Target, a bacterial DUF6389 family protein (possibly one domain of it): MDKLISVESYQKELLAILRAHSEQALITLQALDTVLPEKTSAIQIGIHPNQEQDGTFTVMIHLDGPDLYVLNKAIEAYRTLFDVQYGEEGELEPEVPLFNSFNPPFEVNDVIVDTCFLWLEELWKSYGGTKSNIPAEVFGEDGYGSEEFKALTP

Starting design, an 88-residue minibinder: SLFERIFRRLKKLLKQLKEYKDDPQKKKVLKKRFERLVRYFNKVVKKTENGSNSKYGFLARLYGGGKNEKEYIKEAKKIIKEYEKLAQ

Backbone model:
């Protein structure tokens, strides 16, 4: 169960799971670059953890610029870099460590965001940035994590 | 809107605090979550009132906000005051 897991052990396990998805995330970023609207002024990668702090979260790309709806609609097929969902029979995909919302061993959402920052920094270096070198940042929803926003450098 | 989202979450947490008032473990966790969100709310209000900050401007645009922000700030402050009375 989750009460015996340390921050360090959890981060190591989660980072390994994220890294197992790096190749697919890289393919997604490369595809996104092919449909990236010219008026895009920035790329913001959001980490959206579950508010119950149960260990589930989504990593989603948000384009900034004029008319966010139009910009993000253009990349709709390529917005998600990592997404933890329950299947119809309750199976977790991808399998990440889960936590009891009312007995958390640590600040789960802060650790999720910090771990995702590490993964996204290495992913972005592998990706090399967009063709037009659009600025990119990562952020944790609702200010979770040690840093609110962090620039990604190719 | 960003402040509508914050308001709705504060409201949900306060409802849960009332629901679990007799459960010390759940109460402790919910108070911690509520107070964390209050600190975030106060920071965002301050950053948006003290002039444009491109990162908080982006958050406002992300959540489709702007029109009713002052109303949601006012409503969030009411929820926080209600919490403070309950937390005594």
């Amino acid at each position: 169960m989750d009460k015996l897991i340390s921050v360090e052990s959890y981060q190591k396990e989660l980072l390994a799971i994220l890294r197992a998805h790096s190749e697919q995330a890289l393919i997604t970023l490369q595809a996104l670059d092919t449909v990236l609207p010219e008026k895009t002024s920035a790329i913001q990668i959001g980490i959206h953890p579950n508010q119950e702090q149960d260990g589930t979260f989504t990593v989603m790309i948000h384009l900034d610029g004029p008319d966010l709806y139009v910009l993000n609609k253009a990349i709709e097929a390529y917005r998600t870099l990592f997404d933890v969902q329950y299947g119809e029979e309750g199976e977790l995909e991808p399998e990440v460590p889960l936590f009891n919302s009312f007995n958390p061993p640590f600040e789960v959402n802060d650790v999720i965001v910090d771990t995702c920052f590490l993964w996204l920094e290495e992913l972005w270096k592998s990706y090399g940035g967009t063709k037009s070198n659009i600025p990119a940042e990562v952020f944790g929803e609702d200010g979770y994590g040690s840093e609110e926003f962090k620039a990604l450098t190719p | 809107s960003l402040f509508e989202r914050i308001f709705r979450r504060l409201k949900k947490l306060l409802k849960q605090l009332k629901e679990y008032k007799d459960d010390p473990q759940k109460k402790k966790v919910l108070k911690k979550r509520f107070e964390r969100l209050v600190r975030y709310f106060n920071k965002v209000v301050k950053k948006t009132e003290n002039g444009s900050n491109s990162k908080y401007g982006f958050l406002a645009r992300l959540y489709g906000g702007g029109k009713n922000e002052k109303e949601y700030i006012k409503e969030a402050k009411k929820i926080i005051k209600e919490y403070e009375k309950l937390a005594q």

The target site is rich in acidic residues. Its loops carry Gln51, Glu52, Phe102, Glu107, the Glu141–Tyr144 stretch and Glu148, while its strands present Gln44, His62, Asp64, Glu137, Phe139 and Phe149. The binder meets it with helices 1, 2 and 3. Every structure and binding effect here is computed, not measured. Mutations are always in the binder, and each variant is built on and compared with the current lead, initially the starting design.

How would predicted binding shift with Lys43Arg/Leu62Phe? Lys43 in helix 2 forms a salt bridge with target Glu148, and Leu62 in helix 3 rests against target His62 and Phe139.

Result: It is predicted to weaken. Arg43 keeps the bridge, but Phe62 loses target Phe139, and binder Phe58 loses target His62. The larger ring may crowd its neighbour.

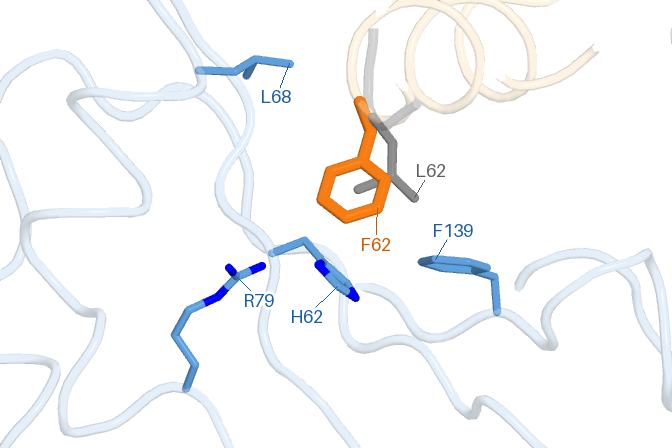
Leu62Phe near target His62 and Phe139, with the old side chain gray, the new one orange and target residues blue. These views use one predicted model apiece and draw its polar contacts as dashes; the description keeps to bonds found in a majority of the models.

What does Leu10Met/Lys55Arg do to modelled affinity? Leu10 in helix 1 has no lasting target contact, while Lys55 in helix 3 pairs with target Glu137 and lies against Phe149.

Result: It raises predicted affinity, and this variant becomes the current lead. Arg55 keeps both contacts and also packs against Glu137, while Met10 stays off the target. Arginine's broad, flat tip may fit better, though neither mutation is tested alone.

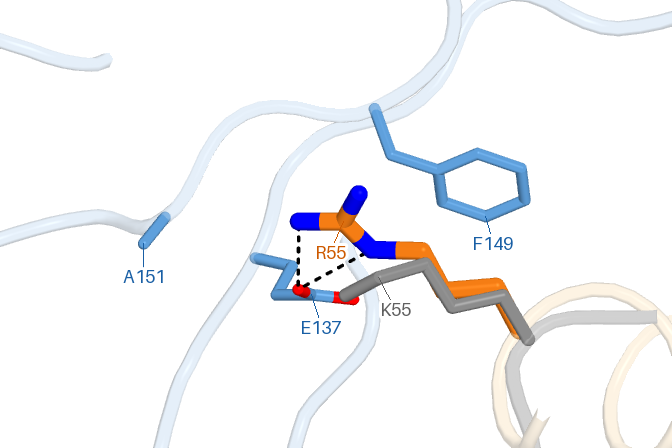
Lys55Arg beside target Glu137 and Phe149.

Is Leu37Lys/Glu69Ile predicted to bind more strongly? Neither Leu37 in helix 2 nor Glu69 in helix 4 consistently touches the target.

Result: No, it is predicted to bind more weakly. Lys37 gains hydrogen bonds to target Gln51 and Tyr144 and a salt bridge to Asp142, which binder Arg5 loses. Binder Arg9 gains a bridge to target Glu141, and Ile69 makes no contact. These changes do not clearly explain the drop.

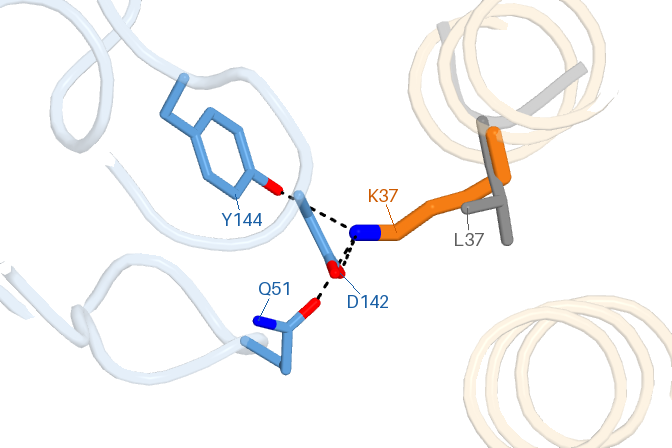
Leu37Lys beside target Gln51, Asp142 and Tyr144.

Could you tell me whether Phe58His/Arg61Leu improves predicted affinity? In helix 3, Phe58 nestles among target Gln44, His62, Asp64 and Phe139, and Arg61 bridges to Asp64 and touches Leu68.

Result: No, predicted affinity drops sharply. His58 hydrogen-bonds to Asp64 but loses the other partners, and Leu61 only grazes Leu68. Giving up both aromatic packing and a charge pair probably accounts for it.

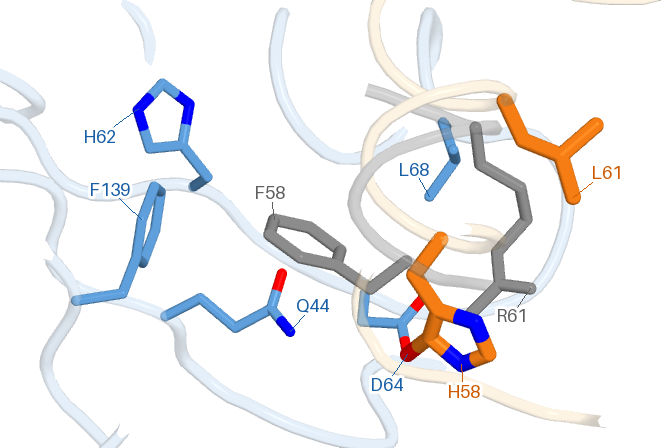
Phe58His/Arg61Leu near target Gln44, His62, Asp64, Leu68 and Phe139.

Does computed binding go down after Lys26Met/Arg33Trp/Arg55Val/Leu62Gln? In helix 2, Lys26 lies against target Phe102, and Arg33 hydrogen-bonds to the backbone of Glu52 and Ser101. Arg55 holds target Glu137 and Phe149, and Leu62 touches target His62.

Result: Yes, predicted binding falls steeply, and the binder cannot be placed reliably. Removing so much positive charge opposite an acidic surface is a plausible cause.

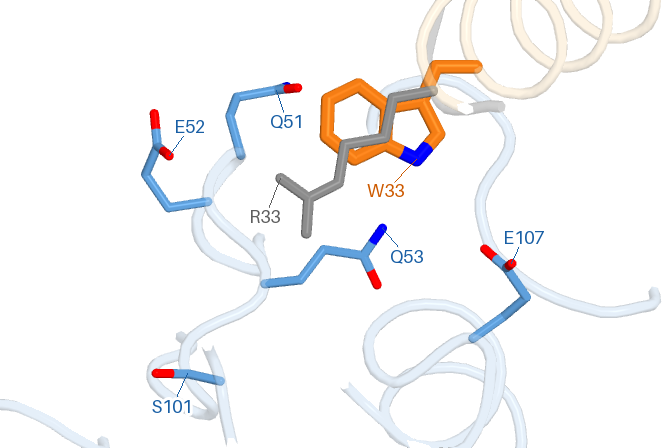
Arg33Trp near target Glu52, Ser101 and Glu107.

How would predicted binding shift with Tyr40His/Lys43Leu/Arg55Lys/Tyr56Phe? Tyr40 in helix 2 covers target Asp142 and Gly143, Lys43 and helix 3's Tyr56 make polar contacts with target Glu148, and Arg55 holds Glu137 and Phe149.

Result: It is expected to weaken greatly. Lys55 keeps its partners and His40 gains a hydrogen bond to Glu148, but Leu43 and Phe56 offer that carboxylate only nonpolar contact, probably a poor trade. Helix 2 also loses contacts with target Phe102 and Glu107.

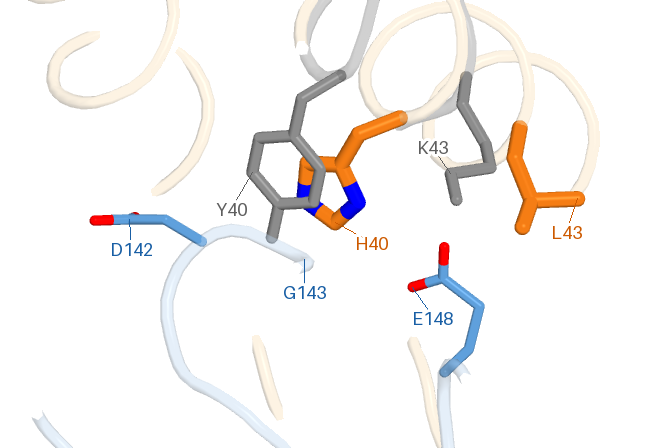
Tyr40His/Lys43Leu beside target Asp142, Gly143 and Glu148.

What does Lys26Leu/Leu30Lys/Arg33Lys/Arg36His do to modelled affinity? Along helix 2, Lys26 and Leu30 flank target Phe102, Arg33 binds the backbone of Glu52 and Ser101, and Arg36 leans on Tyr144.

Result: It lowers predicted affinity greatly, leaving no trustworthy bound arrangement. Lys30 may suit the ring poorly, and the shorter replacements may lack the arginines' reach.

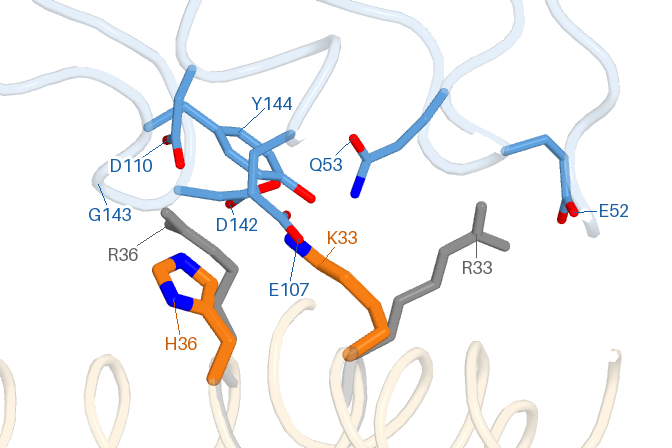
Arg33Lys/Arg36His overlaid on the earlier design's pose, near target Glu52, Asp110 and Tyr144.

Is Tyr40Phe/Arg55Lys predicted to bind more strongly? Tyr40 sits over target Asp142 and Gly143, and Arg55 against Glu137 and Phe149.

Result: No, it is expected to bind far more weakly. Both replacements keep those contacts, and binder Lys47 even gains a bridge to target Glu148, so the contacts do not explain the loss. The tyrosine hydroxyl, the arginine tip or both may matter.

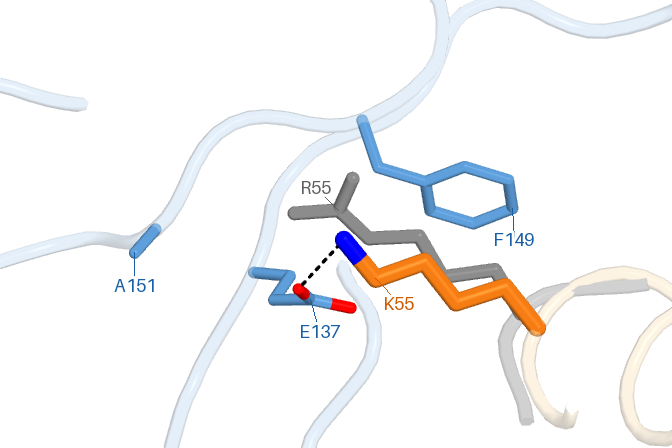
Arg55Lys beside target Glu137 and Phe149.

Could you tell me whether Leu37Lys/Gly57Gln/Ile79Leu/Leu86Val improves predicted affinity? Leu37, Gly57 in helix 3, and Ile79 and Leu86 in helix 4 all lack lasting target contacts.

Result: Yes, predicted affinity improves, and all four mutations pass into the current lead. Only Lys37 reaches the target, hydrogen-bonding to Gln51 and bridging to Asp142. Binder Arg9 gains a bridge to target Glu141, while binder Tyr63 loses its hydrogen bond there. Leu37Lys fared worse alongside Glu69Ile, so its companions evidently matter; Gln57 may steady helix 3 better than glycine.

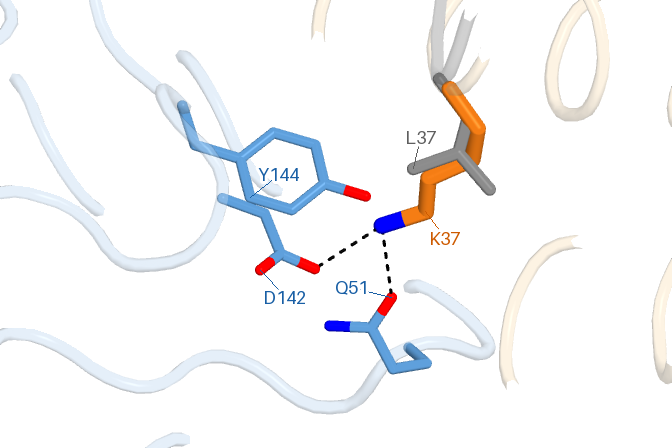
Leu37Lys near target Gln51, Asp142 and Tyr144.

Does computed binding go down after Phe3Val/Asn50Ser? Phe3 in helix 1 and Asn50 in a loop have no regular target partner.

Result: Yes, predicted binding goes down. Neither replacement reaches the target, and binder Arg33 gains a bridge to target Glu52. The contacts offer no explanation, but the binder's own fold may suffer.

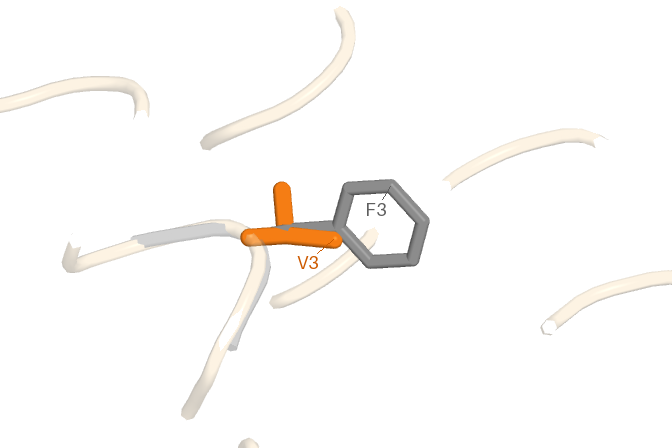
Phe3Val, with no target residue near enough to draw.

How would predicted binding shift with Arg9Val/Arg33Tyr? Arg9 in helix 1 touches target Gln51 and bridges to Glu141 and Asp142, while Arg33 binds the backbone of Glu52 and Ser101.

Result: It is predicted to weaken. Val9 retains only Gln51, and Tyr33 keeps Ser101 but exchanges Glu52 for Gln53. Binder Lys37 picks up target Glu141, but binder Lys12 and Arg36 lose their salt bridges. Reduced charge pairing is the likely cost.

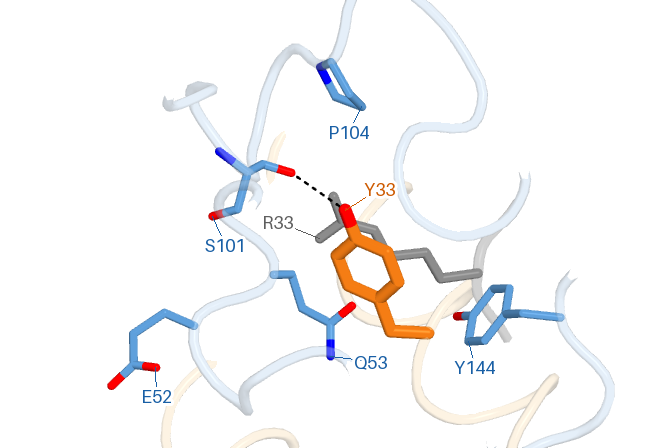
Arg33Tyr beside target Glu52, Gln53 and Ser101.

What does Val29Ile/Arg36Lys/Lys37His/Leu62Met do to modelled affinity? Val29 in helix 2 touches target Phe102, Arg36 engages Asp110, Gly143 and Tyr144, Lys37 binds Gln51 and Asp142, and Leu62 meets target His62.

Result: It lowers predicted affinity. Ile29 adds contact with target Pro104 and Met62 with Phe139, but Lys36 loses the Asp110 bridge and His37 merely rests against Asp142. The extra packing apparently cannot replace the charge pairs.

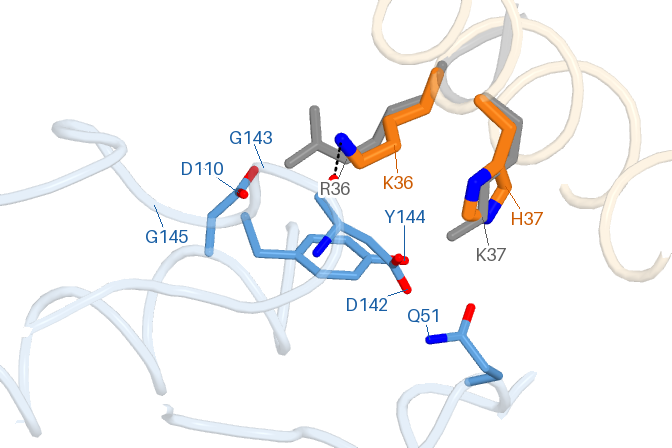
Arg36Lys/Lys37His near target Gln51, Asp110, Asp142 and Tyr144.

Is Leu30Asp/Leu62Thr predicted to bind more strongly? Leu30 lies against target Phe102, and Leu62 against target His62.

Result: No, it is predicted to bind much more weakly, with no dependable placement. Both mutations shrink nonpolar surfaces facing rings, and Asp30 brings negative charge toward an acidic target, either of which could hurt.

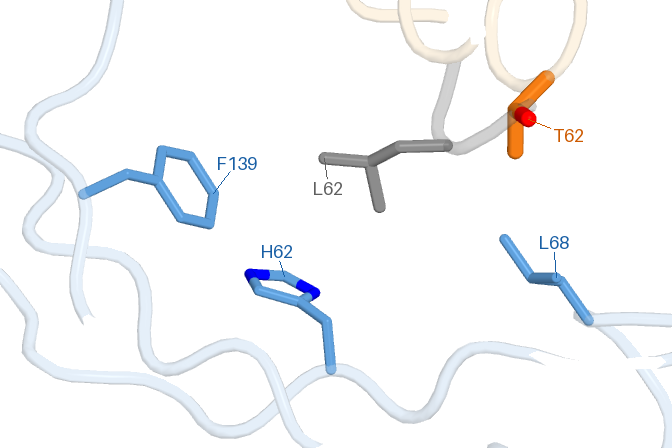
Leu62Thr overlaid on the earlier design's pose, near target His62, Leu68 and Phe139.

Could you tell me whether Arg9Leu/Gln25Leu/Lys26Trp/Tyr63Arg improves predicted affinity? Arg9 bridges to target Glu141 and Asp142. Gln25 in helix 2 hydrogen-bonds to the backbone of target Phe102, which Lys26 also touches, and Tyr63 in helix 3 brushes His48 and Glu141.

Result: No, predicted affinity drops sharply, and the binder's position becomes uncertain. Leucine can make neither salt bridges nor side-chain hydrogen bonds, and tryptophan may crowd Phe102.

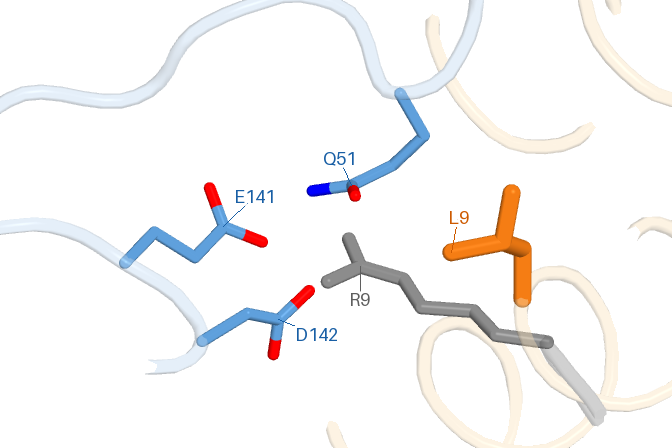
Arg9Leu beside target Gln51, Glu141 and Asp142.

Does computed binding go down after Tyr20Ile/Arg61Tyr? Tyr20 in helix 1 touches target Phe102, and Arg61 pairs with Asp64 and lies against Leu68.

Result: Yes, predicted binding goes down. Ile20 loses Phe102, while Tyr61 gives up the salt bridge and only skims Leu68. Binder Tyr56 gains contact with target Phe149, apparently too little to compensate.

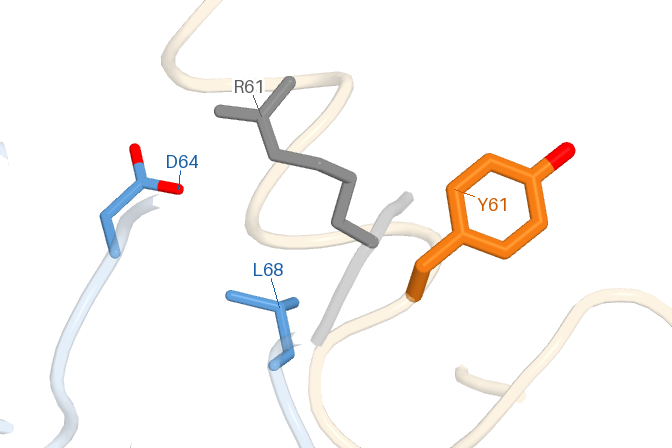
Arg61Tyr beside target Asp64 and Leu68.

How would predicted binding shift with Lys12Asn/Lys26Tyr/Arg36His/Tyr40Thr? Lys12 in helix 1 bridges to target Glu52, Lys26 touches Phe102, Arg36 holds Asp110, Gly143 and Tyr144, and Tyr40 covers Asp142 and Gly143.

Result: It is expected to weaken greatly, and no convincing complex emerges. Lost positive charge and shorter side chains opposite the target's Asp142–Tyr144 stretch may both contribute.

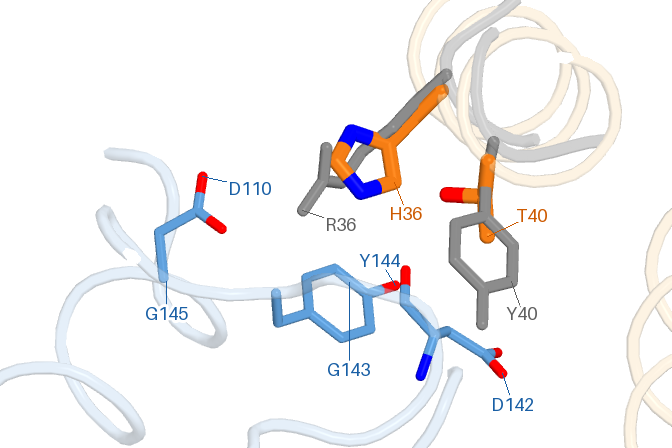
Arg36His/Tyr40Thr overlaid on the earlier design's pose, near target Asp110, Asp142, Gly143 and Tyr144.

What does Arg5Tyr/Lys12Tyr/Gln25Glu/Phe58Ile do to modelled affinity? In helix 1, Arg5 pairs with target Glu141 and Lys12 with Glu52. Gln25 binds the backbone of target Phe102, and Phe58 sits among Gln44, His62, Asp64 and Phe139.

Result: It lowers predicted affinity greatly, and the binding geometry is left unresolved. The binder becomes less positive and loses a well-surrounded ring, and both changes probably count against it.

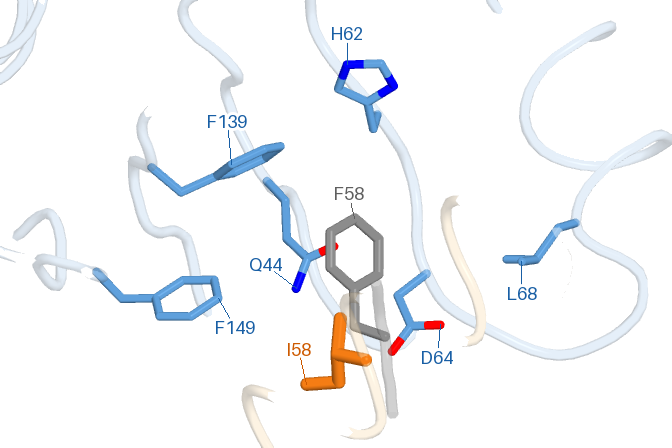
Phe58Ile among target Gln44, His62, Asp64 and Phe139.

The best design overall carries Leu10Met/Leu37Lys/Lys55Arg/Gly57Gln/Ile79Leu/Leu86Val. It is predicted to bind better than the starting design, with a confidently modelled interface.

Final design: SLFERIFRRMKKLLKQLKEYKDDPQKKKVLKKRFERKVRYFNKVVKKTENGSNSRYQFLARLYGGGKNEKEYIKEAKKLIKEYEKVAQ

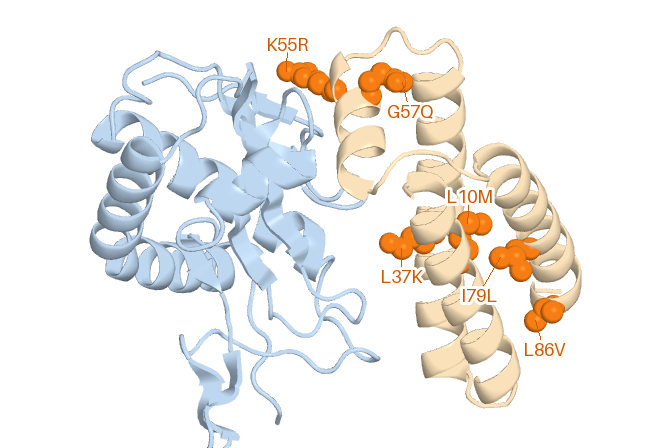
The final complex, with the target pale blue, the binder pale orange and side chains that differ from the start as orange spheres.

Since mutations always came in groups, preferences at single positions are inferences. The predictions favor long, positive binder side chains opposite the target's acids: Arg5, Arg9 and Lys37 at Glu141 and Asp142, Lys12 at Glu52, Lys32 at Glu107, Arg36 at Asp110, Lys43 at Glu148, Arg55 at Glu137 and Arg61 at Asp64. They also favor binder Gln25 and Arg33 as hydrogen-bond donors to the target backbone, Tyr40 over target Asp142 and Gly143, and Tyr56 at target Glu148.

The preferred packing surrounds target Phe102 with binder Tyr20, Lys26, Val29 and Leu30, and sets binder Phe58, Leu59 and Leu62 against the strand surface of target His62, Phe139 and Phe149. The predictions disfavor trading salt bridges for nonpolar contact, adding acids near Phe102, and making the packing residues smaller or more polar. Even conservative swaps and mutations away from the interface deserve caution, because keeping or adding contacts does not guarantee better predicted binding.